Reshaping a minibinder for a putative phage-related protein

The target is a bacterial protein annotated as a putative phage-related protein, and the sequence used here may be just one of its domains. The binding site combines its N-terminal strand with nearby helices that carry both nonpolar and charged side chains.

Target sequence: MKLITFHPKALAFIRDQSPTLKREIGEALRDLQKGISIGLPLSRPMPSVAAGAFELRVRSATTTARVFYFIKLADTILVFHGFQKKTQKTPAHKLALGQRRLQEMVDGIG

Starting minibinder, 64 residues: MLSRRELFAKLYDEMLDLLKEAGKSGSTEQSFMVFFLLAEADPENREVYEEAAKEARRRFREQQ

This is the structural model for those sequences.
């Protein structure tokens, strides 16, 4: 069983999602806690953010929720960023914000 | 698909396992948040989530 920690802004984003998206995000995070790997198409590596960073891509009828997580030391999961995306490409400012939020959690200045 | 009894049993087992693992490393509340997200997404069964958490925490304290 792996532990999980949320950046406050990532948690707020997830709690704001529709019940369908919230359920799918929650189920994915539960699988990660159990040590189950999540692969394509649901999760993909995000090396542009950090080695060990990943993106969940959870769909609804109208949008896709993106949730960034980082696997720290194989036993802790940091959920550090989330946003909705109506296009296929992630805007550069969303990636930069994700990098900053991950750094905040790593530095303890959250 | 799960009955309320089946859901309770699944949640109880998973929550108790999480408490035992988190007790080794000292942080439980953030890790438990995933169950609260799932309860928010399933308001019809909110009480099942709450009762499973209450019972798992009670059992974990008995085993300390």

All structures and binding effects here are model predictions, so experiments might show something different. Each step changes the binder and is compared with the parent sequence, the best design up to that point. Only beneficial steps are carried forward.

Problem: What happens with Glu14Gln/Leu37Glu, in the binder's first and second helices respectively?

Solution: The pair is predicted to be strongly deleterious, leaving no reliable binding pose. Glu14 normally forms salt bridges with target Arg30 and Lys34, while Leu37 nestles among target Phe6, Leu11, Ile14, Arg15 and Lys22. Removing the first charge and burying a new one in a largely oily pocket could both be costly.

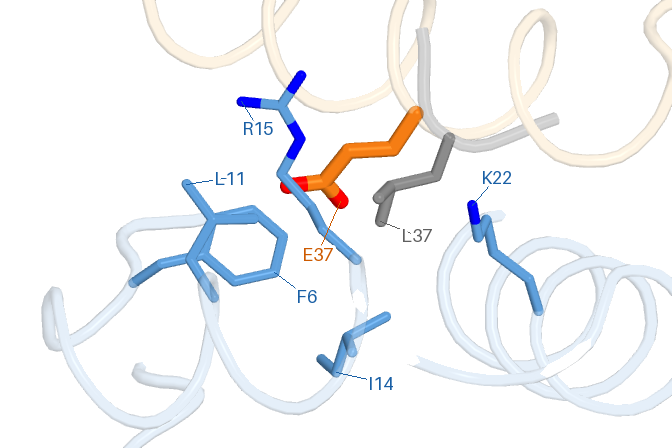
Leu37Glu laid onto the parent's pose, with the old side chain gray, the new one orange and target Phe6, Leu11, Ile14, Arg15 and Lys22 blue. The close-ups each come from a single predicted structure, whose polar contacts are dashed; a bond that most other predictions lack is treated as absent in the text.

Problem: How do nonpolar replacements, Glu14Val/Leu37Phe, fare at the same positions?

Solution: They too are predicted to be strongly deleterious, with no dependable pose. Valine cannot form the salt bridges and phenylalanine may crowd the pocket, but this step cannot separate their effects.

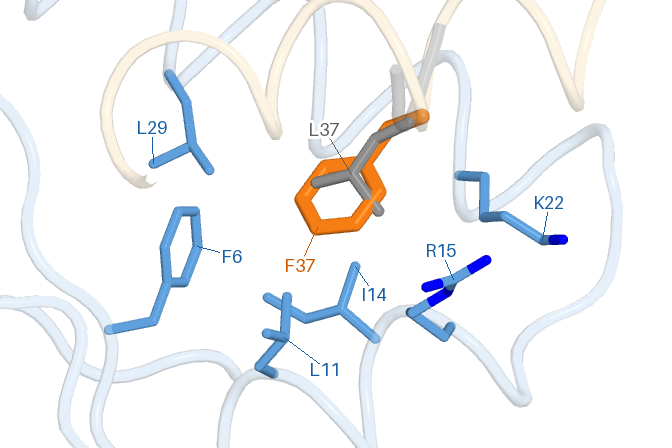
Leu37Phe among target Phe6, Leu11, Ile14 and Leu29.

Problem: What does Leu37Ile do alone?

Solution: It is predicted to be beneficial and enters the parent sequence. Isoleucine keeps target Phe6, Leu11, Ile14 and Lys22 as partners and gives up Arg15, while binder Val34 gains contact with target Phe6. The two side chains are equal in size, so the different branching probably fits better.

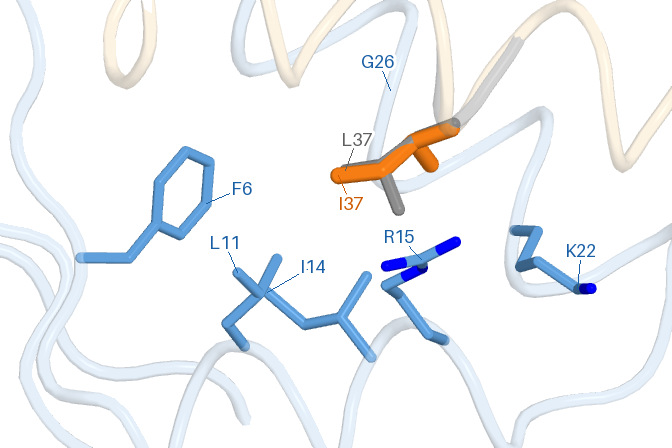
Leu37Ile beside target Phe6, Leu11, Ile14, Arg15 and Lys22.

Problem: Does lengthening a first-helix acid with Asp17Glu matter?

Solution: The change is predicted to be neutral, and Asp17 stays. Glutamate rests against target Met1, which aspartate only grazes, but this contact at the chain's end seems to add little.

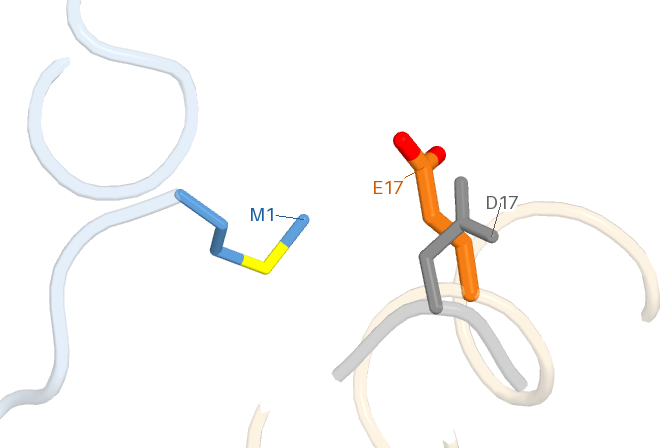
Asp17Glu next to target Met1.

Problem: What follows from Met33Trp/Ile37Ser in the second helix?

Solution: This step is predicted to be strongly deleterious, and the binder cannot be placed with confidence. Both original residues cover target Phe6 and Leu11. Tryptophan may be too bulky there, and small, polar serine may leave the pocket unfilled.

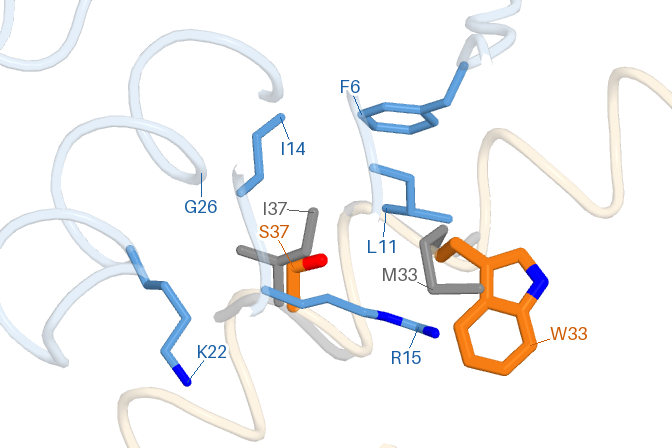
Met33Trp/Ile37Ser facing target Phe6, Leu11 and Ile14.

Problem: How does the design respond to Glu14Tyr/Val34Met?

Solution: The combination is predicted to be deleterious. Tyr14 trades the salt bridges for packing against target Met1, Arg30 and Gln33, and a hydrogen bond to Gln33. In the second helix, Met34 keeps valine's partners except target Gln33. Binder Ser31 also loses its hydrogen bonds to target Ile4 and Gln33, so the new contacts may not repay those given up.

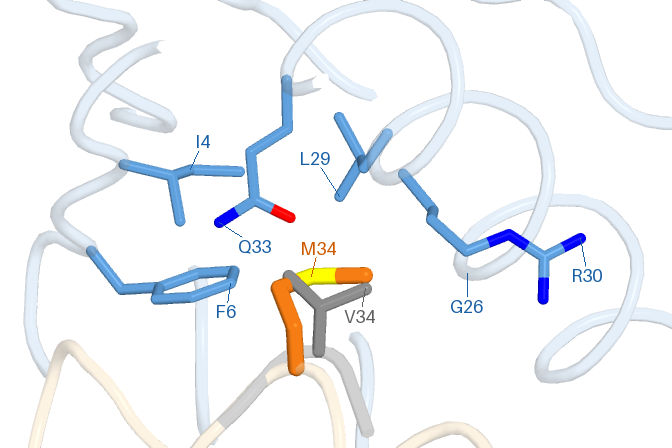
Val34Met among target Ile4, Phe6, Leu29, Arg30 and Gln33.

Problem: What comes of adding aromatic rings to the second helix with Leu38Phe/Ala41Phe?

Solution: Together they are predicted to be deleterious. Position 38 shifts from target Gly26 and Glu27 toward Leu29, and position 41 leaves target Pro19 for Leu11 and Ile14. Binder Gln30 and Ser31 lose hydrogen bonds to the target strand, suggesting that the extra bulk displaces the helix.

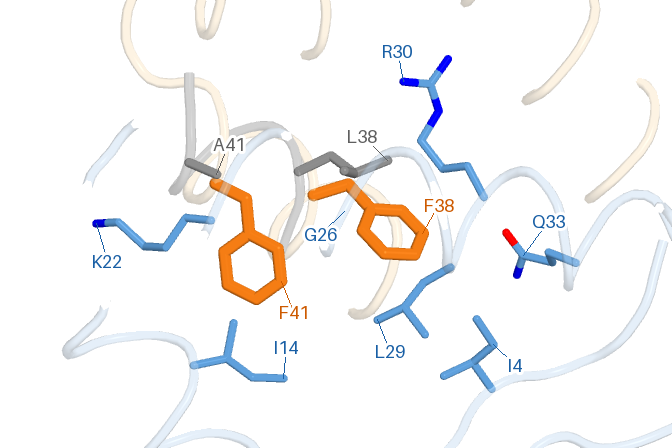
Leu38Phe/Ala41Phe near target Ile14, Lys22, Leu29 and Arg30, with the old binder laid onto the new pose.

Problem: What about Ser25Trp/Ile37Tyr, which pairs a loop change with a pocket change?

Solution: The result is predicted to be strongly deleterious, and the binder docks differently. Ser25 only skims target Leu3, whereas Trp25 meets target Pro47 and Ser48. Tyr37 lies outside the old pocket, against target Leu78, Met105 and Val106. Either large ring could drive the move.

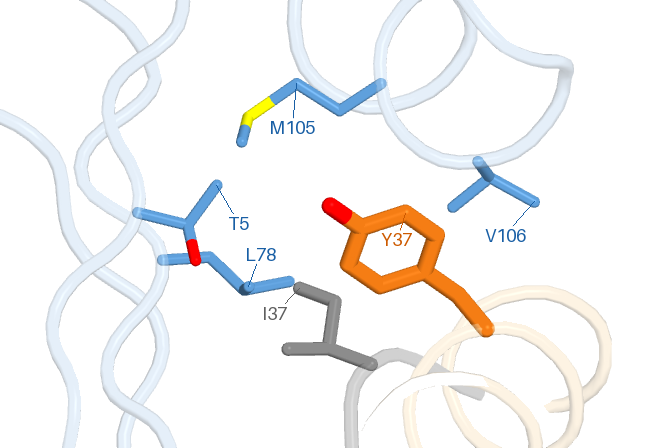
Ile37Tyr with target Thr5, Leu78, Met105 and Val106, the old binder laid onto the new pose.

Problem: What does Val34Met do by itself?

Solution: It is predicted to be strongly deleterious. Methionine still touches target Ile4, Phe6, Gly26, Leu29 and Arg30 but loses Gln33, and binder Glu21 parts from target Met1. This spot seems to prefer compact valine, though the contacts do not explain why the penalty is milder alongside Glu14Tyr.

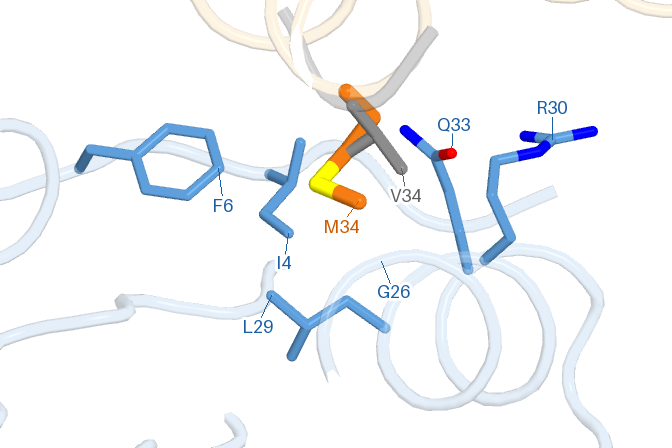
Val34Met with target Ile4, Phe6, Gly26, Leu29, Arg30 and Gln33.

Problem: How does Ile37Phe fare as a single change?

Solution: Phenylalanine is predicted to be deleterious. It reaches target Arg15 and Leu29 but leaves Lys22. Binder Met33 and Val34 both lose target Phe6, and Val34 also loses target Ile4, so the ring appears to fit at its neighbours' expense.

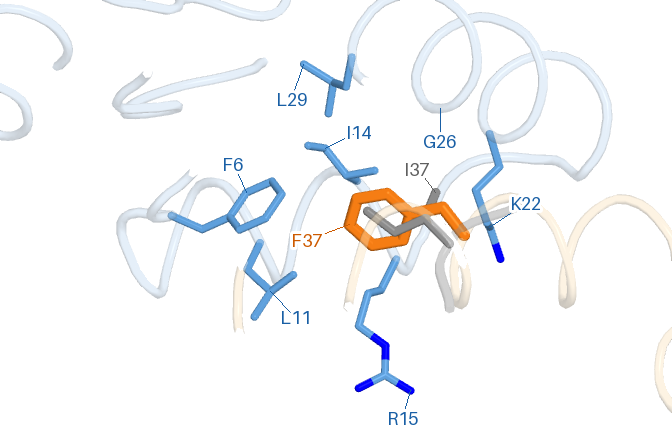
Ile37Phe among target Phe6, Arg15, Lys22 and Leu29.

Problem: What is the effect of reversing a charge with Glu14Lys?

Solution: The reversal is predicted to be deleterious. The salt bridges to target Arg30 and Lys34 vanish, and the new lysine hardly reaches Arg30. A positive side chain is probably a poor partner for this basic patch.

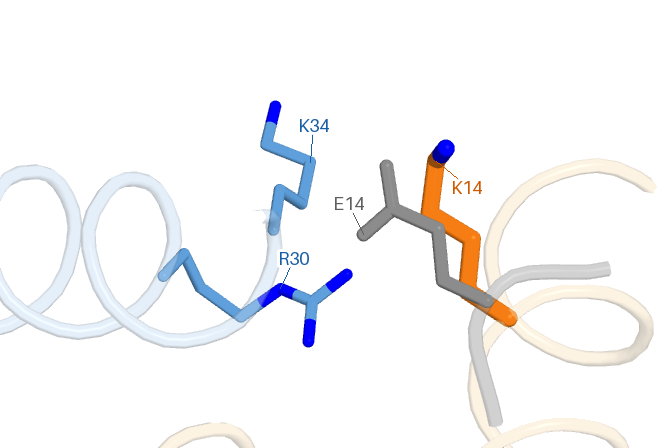
Glu14Lys opposite target Arg30 and Lys34.

Problem: Where does Glu40Tyr/Ala41Leu, late in the second helix, lead?

Solution: It is predicted to be strongly deleterious, with no trustworthy pose. In the parent sequence, Glu40 forms salt bridges with target Arg15 and Lys22, and Ala41 tucks against target Pro19, Lys22 and Arg23. Lost charge pairing, crowding or both may be responsible.

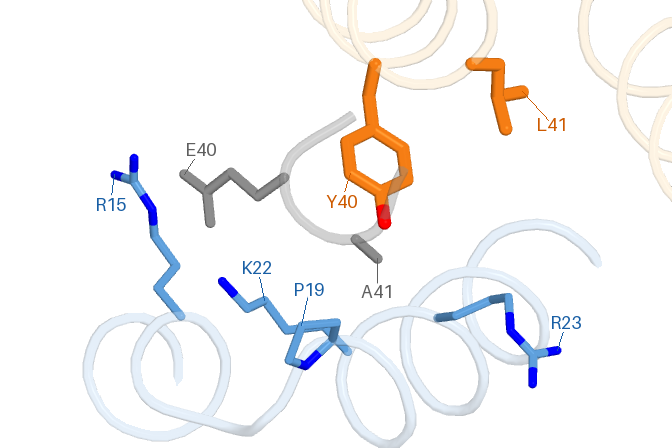
Glu40Tyr/Ala41Leu laid onto the parent's pose beside target Arg15, Pro19, Lys22 and Arg23.

Problem: What happens when Glu21Ala shortens a first-helix side chain?

Solution: The change is predicted to be beneficial and is carried forward. Alanine touches target Met1 just as glutamate does, while binder Val34 loses target Ile4, so the contacts offer no clear explanation. A small, helix-favoring residue may suit a nonpolar neighbour better than an acid does.

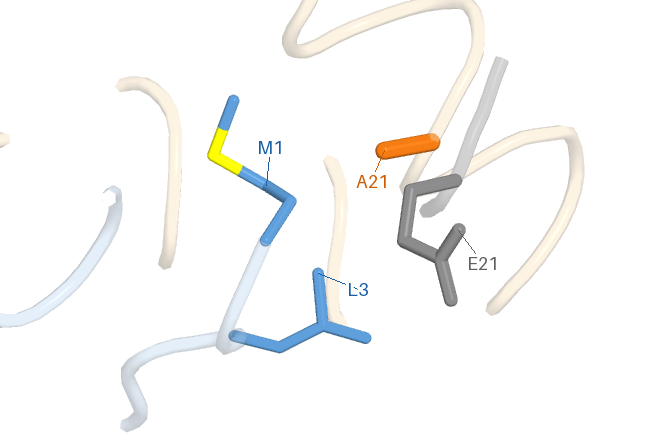
Glu21Ala near target Met1 and Leu3.

Problem: Does adding a hydroxyl through Ala41Ser make a difference?

Solution: Serine is predicted to be neutral, so alanine remains. Both sit against target Pro19, Lys22 and Arg23, although binder Leu38 loses target Arg23 in the variant. The position apparently tolerates polarity in a small side chain.

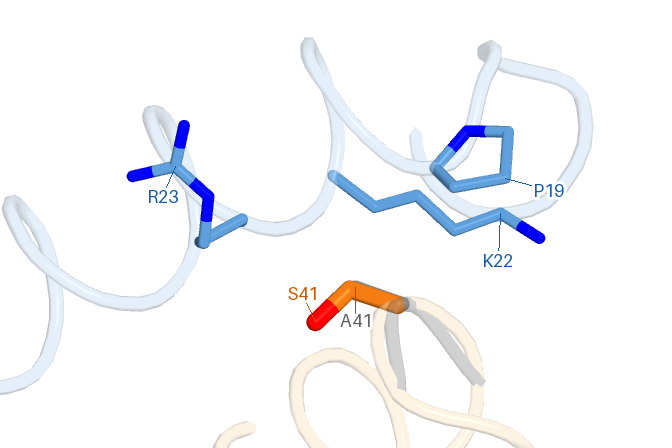
Ala41Ser against target Pro19, Lys22 and Arg23.

Problem: What does Lys10Glu/Thr28Ala do at two positions with no lasting target contact?

Solution: This pair is predicted to be beneficial, and both changes join the parent sequence. Glu10, in the first helix, forms a salt bridge with target Arg30, while Ala28, in the second, stays off the interface. The new charge pair is a plausible cause, but neither change is tested alone.

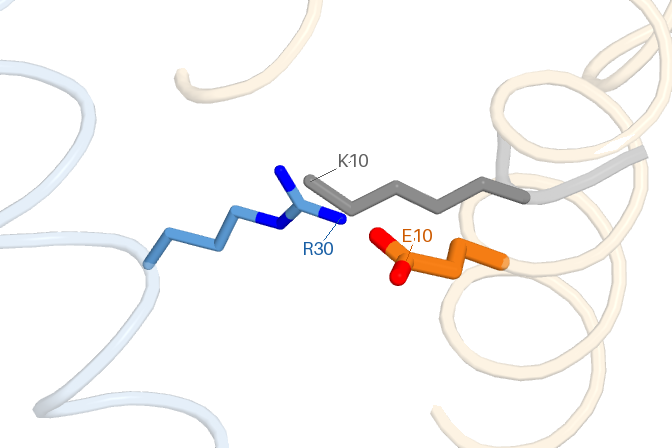
Lys10Glu beside target Arg30.

Problem: How does Ser31Phe/Met33Ser play out near the target's strand?

Solution: The net effect is predicted to be neutral, and neither change is kept. Phe31 exchanges hydrogen bonds with target Ile4 for packing against Leu3 and Thr5. Ser33 retains target Phe6 but loses Leu11 and Arg15. Gains and losses may cancel.

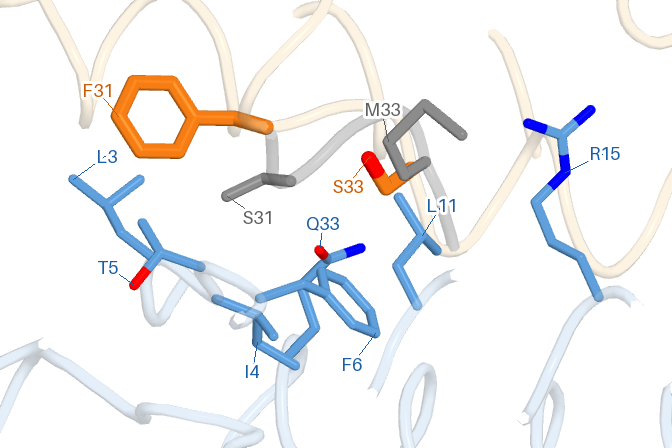
Ser31Phe/Met33Ser with target Leu3, Ile4, Thr5, Phe6 and Leu11.

Problem: What results from Ala9Glu/Asp13Asn in the first helix?

Solution: These changes are predicted to be neutral and are left behind. Neither position consistently touches the target before or after, which probably explains the indifference.

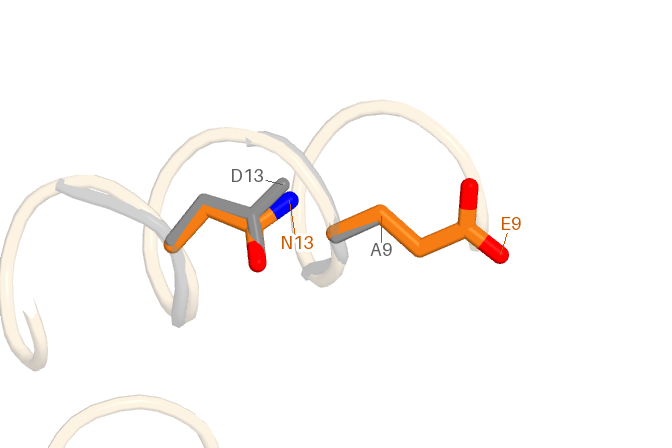
Ala9Glu/Asp13Asn, with no target residue close enough to draw.

Problem: How does the second helix take Gln30Phe/Val34Lys?

Solution: The step is predicted to be strongly deleterious. Phe30 stays against target Thr5 but lacks glutamine's hydrogen bond to the target Phe6 backbone. Lys34 gains a hydrogen bond to target Gln33 yet loses Phe6 and Leu29. Both the missing backbone bond and a charge in a nonpolar spot could contribute.

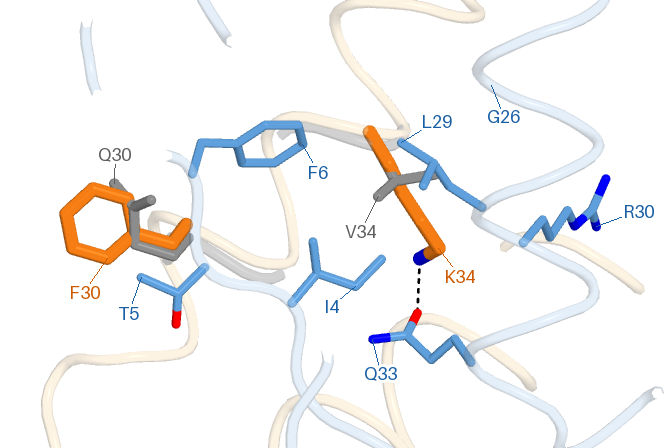
Gln30Phe/Val34Lys near target Thr5, Phe6, Leu29 and Gln33.

Problem: What happens with Glu10Gln/Glu14Trp in the first helix?

Solution: Replacing both acids is predicted to be deleterious. Gln10 loses steady contact, while Trp14 leans on target Arg30 and hydrogen-bonds to target Gln33. That seems insufficient to replace their salt bridges to Arg30.

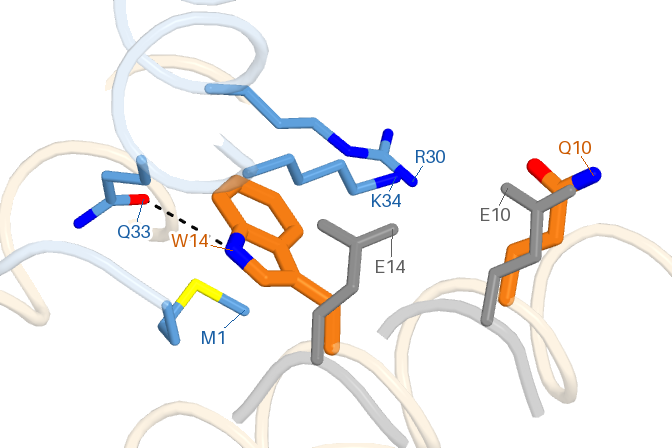
Glu10Gln/Glu14Trp facing target Met1, Arg30, Gln33 and Lys34.

The best design overall carries Lys10Glu/Glu21Ala/Thr28Ala/Leu37Ile. Together these changes are predicted to be strongly beneficial relative to the start, and the interface is modelled with confidence.

Final sequence: MLSRRELFAELYDEMLDLLKAAGKSGSAEQSFMVFFILAEADPENREVYEEAAKEARRRFREQQ

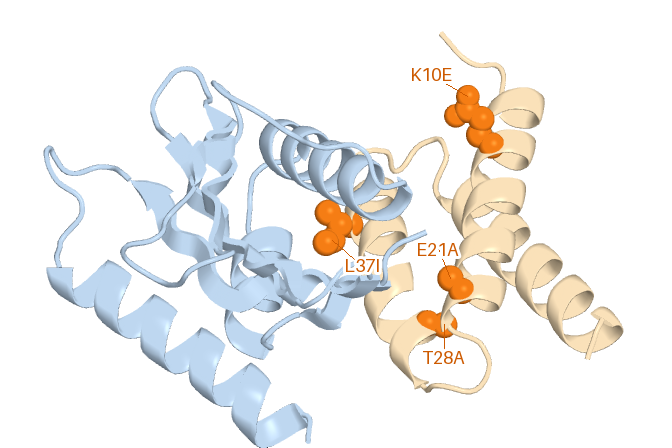
The final complex, with the target pale blue, the binder pale orange and side chains that differ from the start as orange spheres.

For this target, the predictions favor a binder whose second helix presents compact, branched, nonpolar side chains: Val34 against target Phe6 and Leu29, and Ile37 between target Phe6, Ile14 and Lys22. Binder Leu38 and a small residue at 41 extend that surface along the target helix. Binder Gln30 and Ser31 hydrogen-bond to the target strand, although positions 31 and 33 tolerate at least one joint replacement.

Around this core, the predictions favor acids facing the target's basic residues, with binder Glu10 and Glu14 at target Arg30 and binder Glu40 at target Arg15 and Lys22. Near target Met1, they prefer alanine to glutamate at binder position 21. They disfavor methionine at 34, phenylalanine at 37 and lysine at 14. From paired changes alone, they also caution against polar or charged residues at 34 and 37, extra bulk at 38 and 41, and removing the salt-bridging acids.